# Nanobody recognition of the damage-inducible protein DinB

The target is the damage-inducible protein DinB from Bacillaceae, possibly represented here by a single domain. Its binding site is largely helical, with hydrophobic side chains lying beside polar and acidic ones and loops at the margins.

Target sequence: MKKSTHYKDYFLAHRLVTNELVEKIGNNHYNYKPTDTSMSAKELVVHMLTSFYQFVSAAAKRTPTPLHDENADINLTELAKLYTEESVKIIESLAEEDLDEIIDLTAVLGLKLPAEKIINLAIDHEINHKGNLFVYVRGMGHTDLPMFIRK

Starting nanobody (VHH) sequence: QVQLVESGGGLVQAGDSLTLSCAASGRSISDYIVGWFRQHPGKEREFVASINSSFGSTYYADSVKGRFTISRDDVKNMVYLQMNSLKPEDTAVYYCAASTLMTDLTNPENVKYWGQGTQVTVSS

Predicted starting complex, target first:
């Protein structure tokens, strides 16, 4: 199995759960915050989607062109579909030799990293925030929640 | 959607220290890269410093390394620039700037959100 297929499957195992949680966020809860200093549910979801796309774009040596207008009305379920599809395309585009290339992220992360490590960082970041998103959705009153990973 | 408001500018003498503050509102800055630019009279805005809030990474222009320190306070949603050993060449309008997590903030064209600026004047 190609490494790019492995990383795609690993990403989707988590993102499909994220997207299921996003579907549970009704429009009336887009501004929900568990604490006064927390991101809103909308902000957290948008951050998860856009940051992953930016990570994988960096790993692929692409400029992450925004996929949506931040000022437009946003349907989070539709946004999640869009960013998931475009992020998968980027992961699938990576050949084995691309994953070994060192990407200079000094001005961004203070590091120079192999593209593969940037992909792992992106998935770690998704998993971490998905854990937070479970708490948000539970705080909105949902108790029938999915398992943390899709097989 | 992020609003940025700078404060702390003023008139100081060479060798003095000054702390600039940037208050963010509308969103938490915890997952953004935030930084400072400055604009000398008649010149374009130039990069000063950045901090990647998710990873704590900092980056500085060569002209300010060792003298300036960028920091953040997540509870207050604030970013700071501690400026030590100030020189007349540091005289400028200082702007708080922000963009998305993986953005190279050293290029002003990549900045999504600008503050209104605060004047720092360093007399000889």
């Amino acid at each position: 199995m190609k490494k790019s297929t492995h990383y795609k499957d690993y990403f989707l195992a988590h993102r499909l759960v994220t997207n299921e949680l996003v579907e549970k966020i009704g429009n009336n809860h887009y501004n929900y915050k568990p604490t006064d200093t927390s991101m809103s549910a909308k902000e957290l979801v948008v951050h998860m989607l856009t940051s992953f796309y930016q990570f994988v774009s960096a790993a692929a040596k692409r400029t992450p062109t925004p996929l949506h207008d931040e000022n437009a009305d946003i349907n989070l379920t539709e946004l999640a579909k869009l960013y998931t599809e475009e992020s998968v395309k980027i992961i699938e585009s990576l050949a084995e030799e691309d994953l070994d290339e060192i990407i200079d992220l000094t001005a961004v992360l203070g590091l120079k990293l192999p593209a593969e490590k940037i992909i792992n960082l992106a998935i770690d970041h998704e998993i971490n925030h998905k854990g937070n998103l479970f708490v948000y959705v539970r705080g909105m009153g949902h108790t029938d929640l999915p398992m943390f990973i899709r097989k | 959607q992020v609003q940025l408001v700078e404060s702390g500018g003023g008139l100081v003498q060479a060798g003095d220290s000054l702390t600039l503050s940037c208050a963010a509102s509308g969103r938490s800055i915890s997952d953004y890269i935030v930084g400072w630019f400055r604009q000398h009279p008649g010149k374009e805005r130039e990069f000063v410093a950045s901090i990647n809030s998710s990873f704590g990474s900092t980056y500085y222009a060569d002209s300010v390394k060792g003298r300036f320190t960028i920091s953040r306070d997540d509870v207050k949603n604030m970013v700071y620039l501690q400026m030590n050993s100030l020189k007349p060449e540091d005289t400028a309008v200082y702007y708080c700037a922000a963009s998305t997590l993986m953005t190279d903030l050293t290029n002003p064209e990549n900045v999504k959100y600008w503050g209104q600026g605060t004047q720092v004047t360093v007399s000889s």

Residues are numbered sequentially along each chain, without an antibody numbering scheme. All structures and binding outcomes below come from computation, and none from experiment.

In the starting complex, the nanobody's CDR1 meets target E43 and H47. CDR2 lies along target residues 106 to 109 and reaches target F55 and L121, while CDR3 touches target Q54, F55, L105, V108, L109 and E70. Every change is made to the nanobody, and each design is built on and compared with the current lead, initially the starting sequence.

## 1. Positions 55 and 57

Changing F to R at position 55 and S to Y at position 57, both in CDR2, leaves predicted binding about the same. Binder F55 packs against target F55, L109 and L121, whereas the arginine finds no lasting partner. Y57 trades the serine's hydrogen bond to the target L109 backbone for one to the T106 backbone and lies against V108, L109 and G110, which may offset the loss. Neither change is kept.

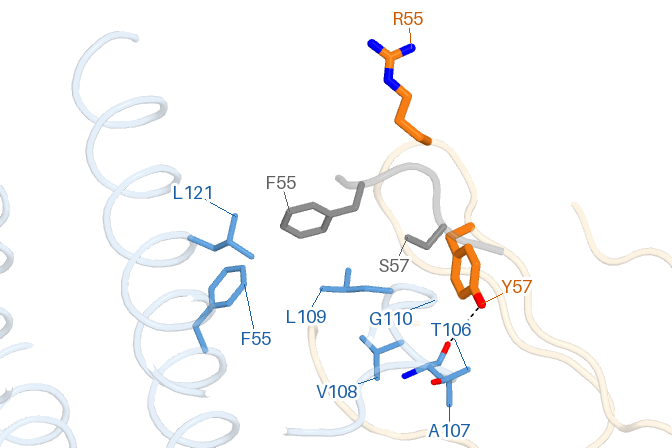
Changes F to R at 55 and S to Y at 57 near target F55, L109 and L121, with old side chains gray, new ones orange and target residues blue. Each close-up shows one of several predicted models, with close polar atoms joined by dashes; some don't hold up in repeat predictions, and the text doesn't count them.

## 2. Position 102

With M to R at position 102 in CDR3, predicted binding is far weaker. The methionine rests among target Q54, F55, L105, V108 and L109, and the variant cannot be placed reliably on the target. Burying a charge in this mostly hydrophobic patch is probably too costly, and the methionine stays.

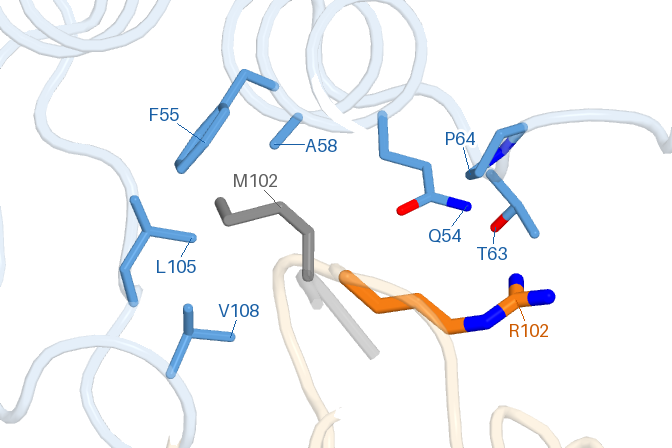
Change M to R at 102, with target Q54, F55, L105 and V108.

## 3. Position 33

Changing I to Q at position 33 in CDR1 is predicted to diminish binding. The isoleucine only grazes target A107 and V108, yet the variant has no dependable binding geometry. Such light contacts do not explain the result, and the change is set aside.

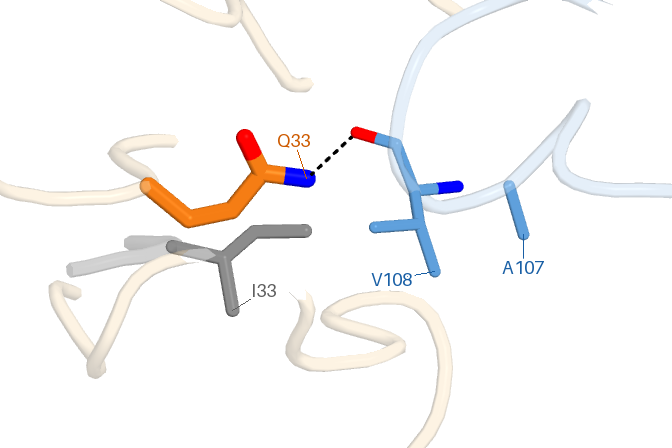
Change I to Q at 33, beside target A107 and V108.

## 4. Position 100

The change T to N at position 100 in CDR3 ranks level with the current lead. The threonine's hydrogen bond to target Q54 gives way to a glancing contact, and binder D31 and L101 lose their packing on target H47 and F55, respectively. These interactions seem to contribute little here. The current lead stands.

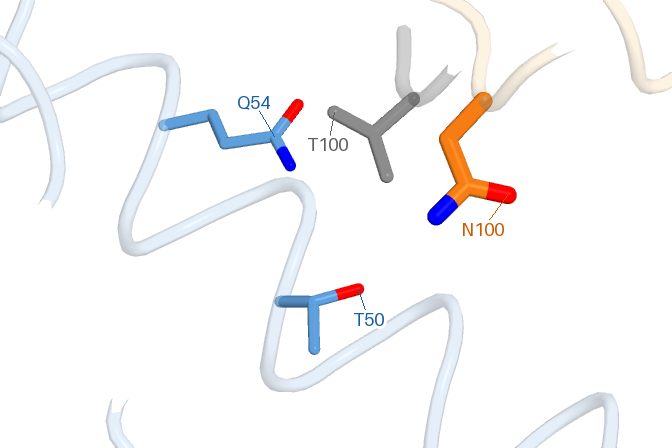
Change T to N at 100, with target T50 and Q54.

## 5. Positions 55, 57, 59 and 104

This design combines F to W at position 55, S to G at position 57, Y to W at position 59 and D to R at position 104, for a large predicted loss. No reliable complex emerges. The original CDR2 residues cover target T106, A107, L109, F55 and L121, while binder D104 in CDR3 brushes A107 and V108. Bulkier rings, a more flexible backbone or the reversed charge could each be responsible, and all are discarded.

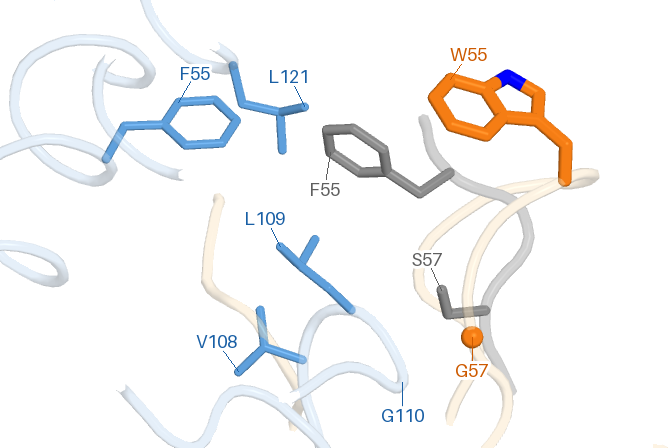
Changes F to W at 55 and S to G at 57, laid onto the earlier design's pose, near target F55, L109 and L121.

## 6. Positions 33, 101, 102 and 103

Together, I to Q at position 33, L to F at position 101, M to L at position 102 and T to A at position 103 are predicted to boost binding. Binder F101 extends the leucine's contact with target F55 to H47 and S51. L102 retains most of the methionine's packing and adds a backbone hydrogen bond to target Q54. Binder Q33 bonds to the target V108 backbone, A103 remains marginal, and D104 settles against V108.

Fuller coverage of the hydrophobic surface is a plausible cause, although no change is isolated. Since Q33 was unfavorable alone, it either depends on its new neighbors or is carried by them. This design becomes the current lead.

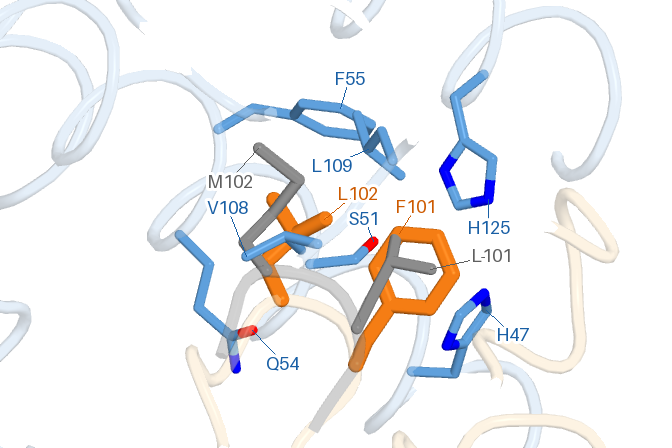
Changes M to L at 102 and L to F at 101, among target H47, S51, Q54, F55, V108 and L109.

## 7. Position 54

Predicted binding is much stronger with S to E at position 54 in CDR2. The serine has no persistent contact, but the glutamate hydrogen-bonds to target H47, H125 and H129 and packs against H125. Its length evidently brings a carboxylate, a good hydrogen-bond acceptor, within reach of the clustered histidines. Binder Q1 and D31 also gain hydrogen bonds, to target N71 and H47 respectively. The gain belongs to this single change, which joins the current lead.

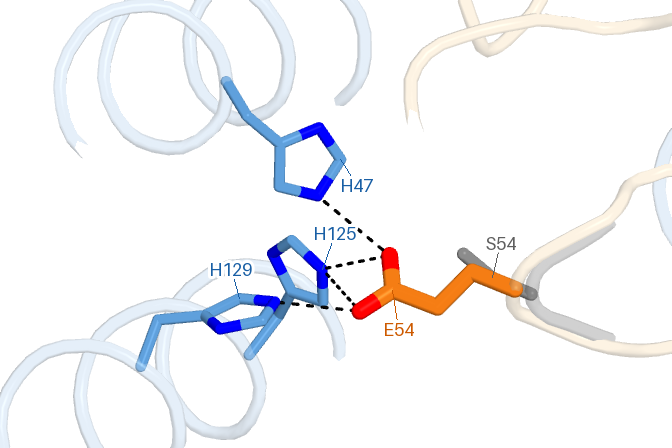
Change S to E at 54, with target H47, H125 and H129.

## 8. Positions 27, 28, 31 and 32

In CDR1, R to Y at position 27, S to K at position 28, D to N at position 31 and Y to F at position 32 make no appreciable predicted difference. Position 27 loses its salt bridge with target E43, and K28 approaches the like-charged target K33. Binder N31 packs on target H47 without the aspartate's hydrogen bond, and position 32 stays out of contact. This edge of the interface appears tolerant, and the current lead is unchanged.

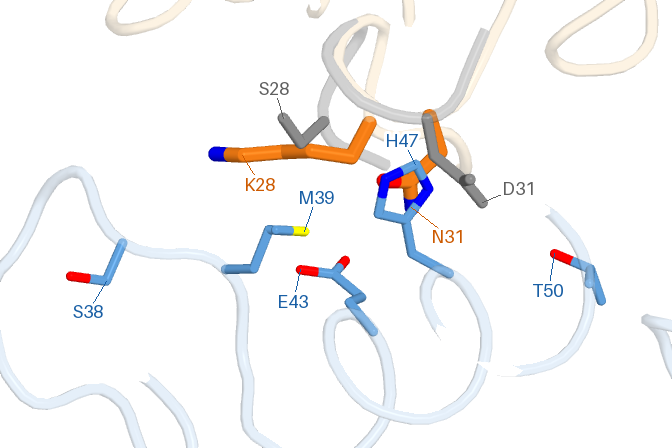
Changes D to N at 31 and S to K at 28, near target M39, E43 and H47.

## 9. Positions 31 and 100

A predicted gain follows D to T at position 31 and T to D at position 100. Binder T31 gives up the hydrogen bond to target H47 but packs on both H47 and M39, which suits its methyl group. D100 sits more closely against target Q54, despite the nearby negative charge of E70. Binder R27 exchanges its salt bridge with target E43 for contacts with E70 and N71, while Q1 and Q33 lose their hydrogen bonds. The credit cannot be divided between the two changes, and both enter the current lead.

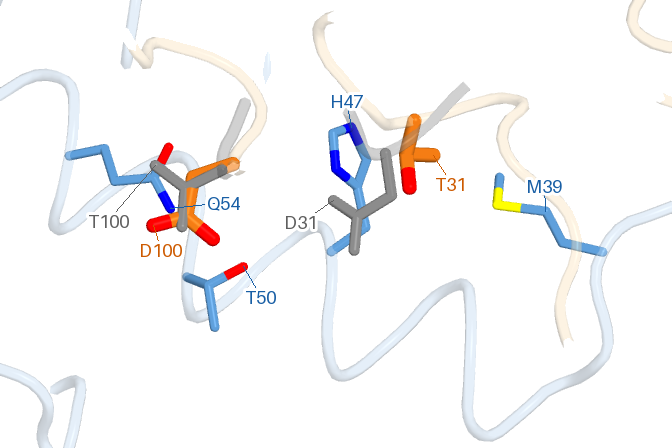
Changes D to T at 31 and T to D at 100, with target M39, H47, T50 and Q54.

## 10. Positions 32, 103, 104 and 106

The design with Y to A at position 32, A to L at position 103, D to G at position 104 and T to A at position 106 ranks worse. Binder L103 reaches target P64, but G104 loses most of the aspartate's contact with target V108, and the alanines abandon light contacts with target E70 and A107. Binder E54 also stops packing on target H47. The smaller side chains may leave the loops less well supported, though the cause is not isolated. The changes are dropped.

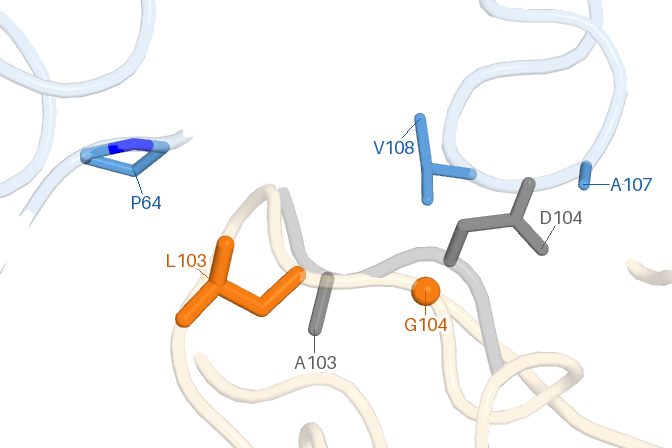
Changes A to L at 103 and D to G at 104, near target P64, A107 and V108.

## 11. Positions 32 and 59

With Y to F at position 32 and Y to R at position 59, predicted binding is weaker. Binder Y59 in CDR2 covers target T106 and A107, whereas arginine keeps only A107. F32 loses a faint contact with target E70, and binder T31 parts from target M39. Because F32 was tolerated in design 8, the missing ring at 59 is the likelier cause. Both tyrosines are retained.

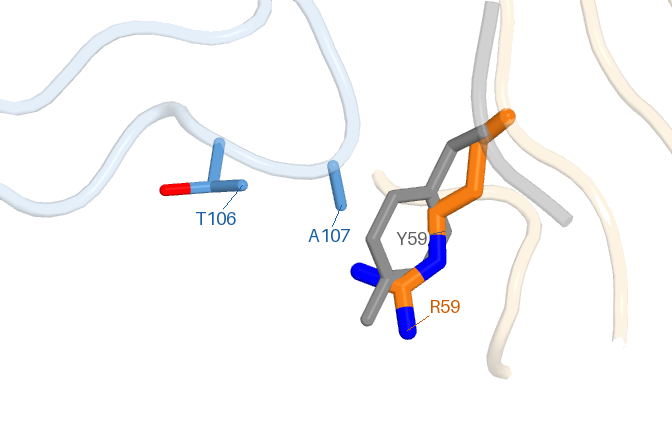
Change Y to R at 59, beside target T106 and A107.

## 12. Positions 108 and 109

Changing P to R at position 108 and E to D at position 109 leaves the ranking essentially unaltered. Neither CDR3 position makes sustained contact before or after, so the added positive charge has no evident partner on the target. The current lead stands.

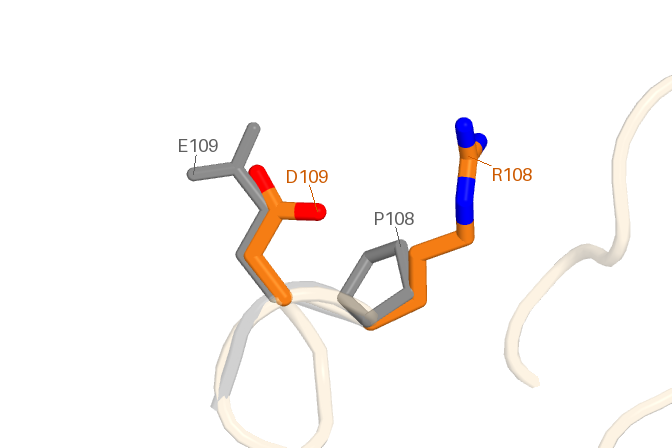
Changes P to R at 108 and E to D at 109, with no target residue close enough to draw.

## 13. Positions 27 and 31

The pair R to Y at position 27 and T to Q at position 31 brings a predicted loss. The tyrosine cannot reproduce the arginine's salt bridge with target E70 and also loses the hydrogen bond to N71. Binder Q31 packs on target E43 and H47 but leaves M39, and binder E54 loses its packing on H47. Since Y27 was tolerated in design 8, the longer side chain at 31 may be the problem. Neither is adopted.

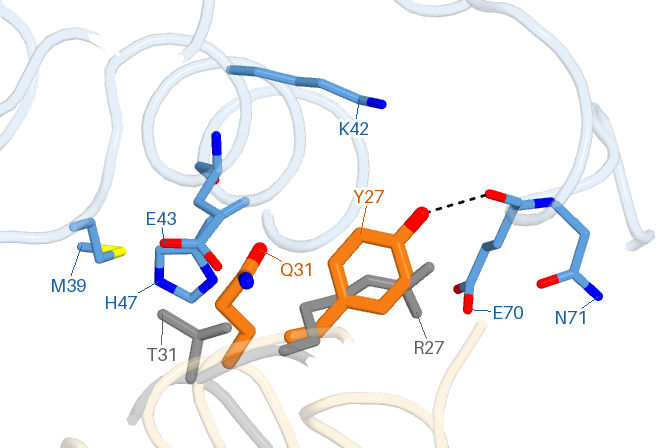
Changes T to Q at 31 and R to Y at 27, with target M39, E43, H47, E70 and N71.

## 14. Positions 27, 32, 54 and 106

Combining R to H at position 27, Y to E at position 32, E to R at position 54 and T to I at position 106 is predicted to diminish binding sharply. Binder R54 only skims target M39, forfeiting the hydrogen bonds to H47, H125 and H129. H27 loses target E70 and N71, E32 has no partner, and I106 packs on target A107. Design 7 points to the lost glutamate as the probable main cause. The design is discarded.

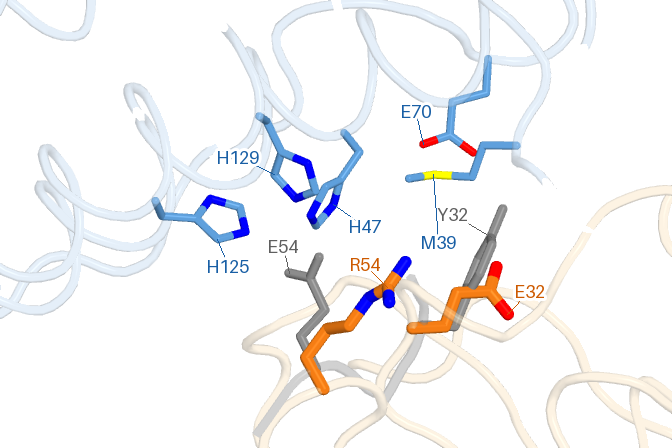
Changes E to R at 54 and Y to E at 32, with target H47, E70, H125 and H129.

## 15. Position 109

On its own, E to D at position 109 is neutral for predicted binding. The side chain shortens, keeps its charge and remains clear of the target, in agreement with design 12. The current lead keeps its glutamate.

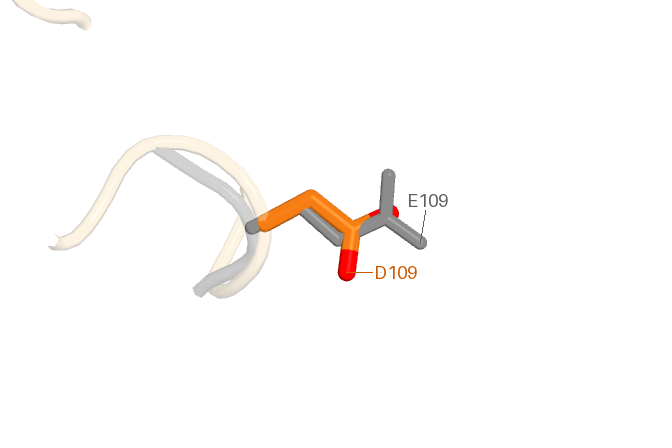
Change E to D at 109, with no target residue close enough to draw.

## 16. Position 99

Predicted binding holds steady with S to G at position 99 in CDR3. Neither residue engages the target. Binder S28 and Q33 gain backbone-mediated hydrogen bonds with target E43 and V108, respectively, to no evident benefit. The change is not carried forward.

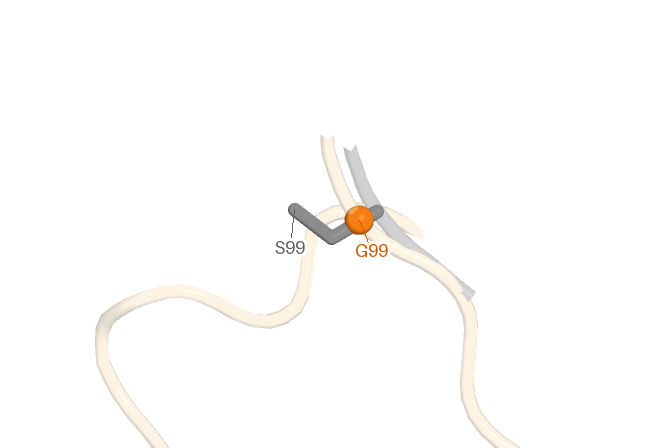
Change S to G at 99, with no target residue close enough to draw.

## 17. Position 27

The change R to L at position 27 ranks about equally with the current lead. Leucine loses both the salt bridge to target E70 and the hydrogen bond to N71, while binder Q33 and F55 gain contacts with target V108 and L111. Polar contacts at an interface edge compete with water, which may explain why these are dispensable. The arginine nevertheless stays.

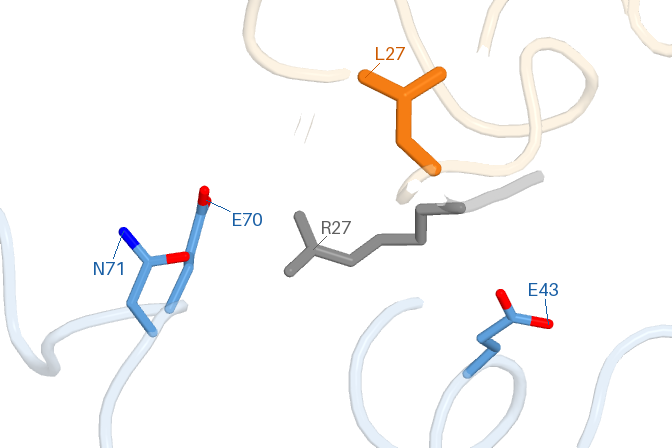
Change R to L at 27, near target E43, E70 and N71.

## 18. Positions 31, 54, 101 and 103

Changing T to D at position 31, E to S at position 54, F to L at position 101 and A to T at position 103 gives far weaker predicted binding. The variant has no reliable placement on the target. These reversions remove both the glutamate bonded to the target histidines and the ring packed on target H47, S51 and F55. That double loss probably matters most, although the effects cannot be separated. None is kept.

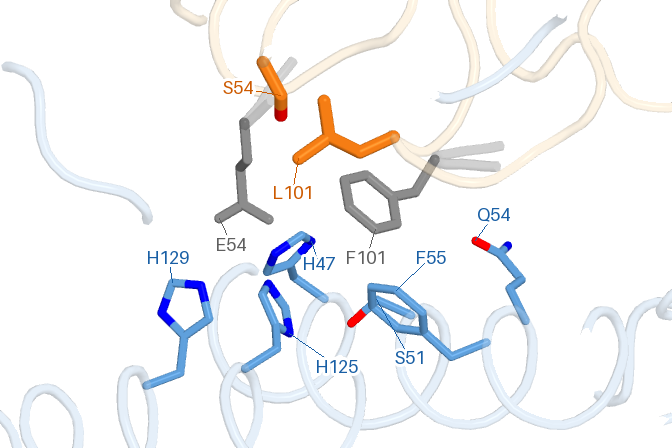
Changes F to L at 101 and E to S at 54, with target H47, S51, Q54, F55, H125 and H129.

## What the target asks of a binder

Design 9 is the best overall, with a confidently modelled interface and far stronger predicted binding than the starting nanobody. It carries T31, Q33, E54, D100, F101, L102 and A103.

Final sequence: QVQLVESGGGLVQAGDSLTLSCAASGRSISTYQVGWFRQHPGKEREFVASINSEFGSTYYADSVKGRFTISRDDVKNMVYLQMNSLKPEDTAVYYCAASDFLADLTNPENVKYWGQGTQVTVSS

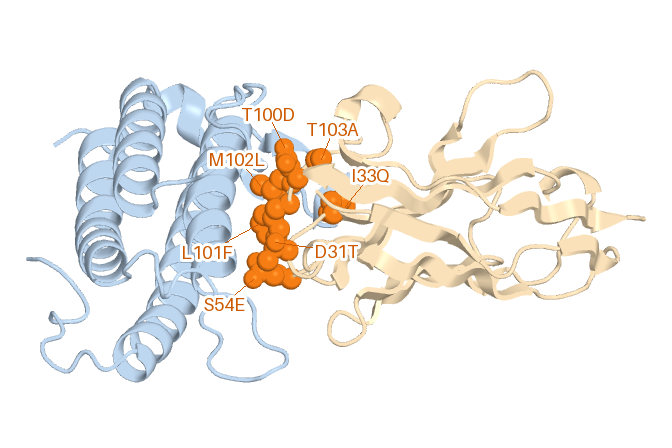
The whole final complex, with the target pale blue, the binder pale orange and side chains that differ from the start as orange spheres.

The predictions most clearly favor glutamate at binder position 54, where it reaches target H47, H125 and H129. They also favor hydrophobic CDR3 residues over the surface around target F55: an aromatic ring at 101, and leucine at 102 against target V108 and L109. Support for these two comes from combined changes, as does that for the compact T31 against target M39 and H47, for D100 beside target Q54, and for keeping Y59 over target T106 and A107.

The predictions argue against arginine at binder position 102, against serine or arginine in place of E54, and against introducing Q33 alone. Binder positions 27, 99, 108 and 109 tolerate the substitutions that test them most directly, but offer no predicted gain. Overall, they favor a carboxylate at the histidines and close hydrophobic packing beside it over additional polar contacts at the rim.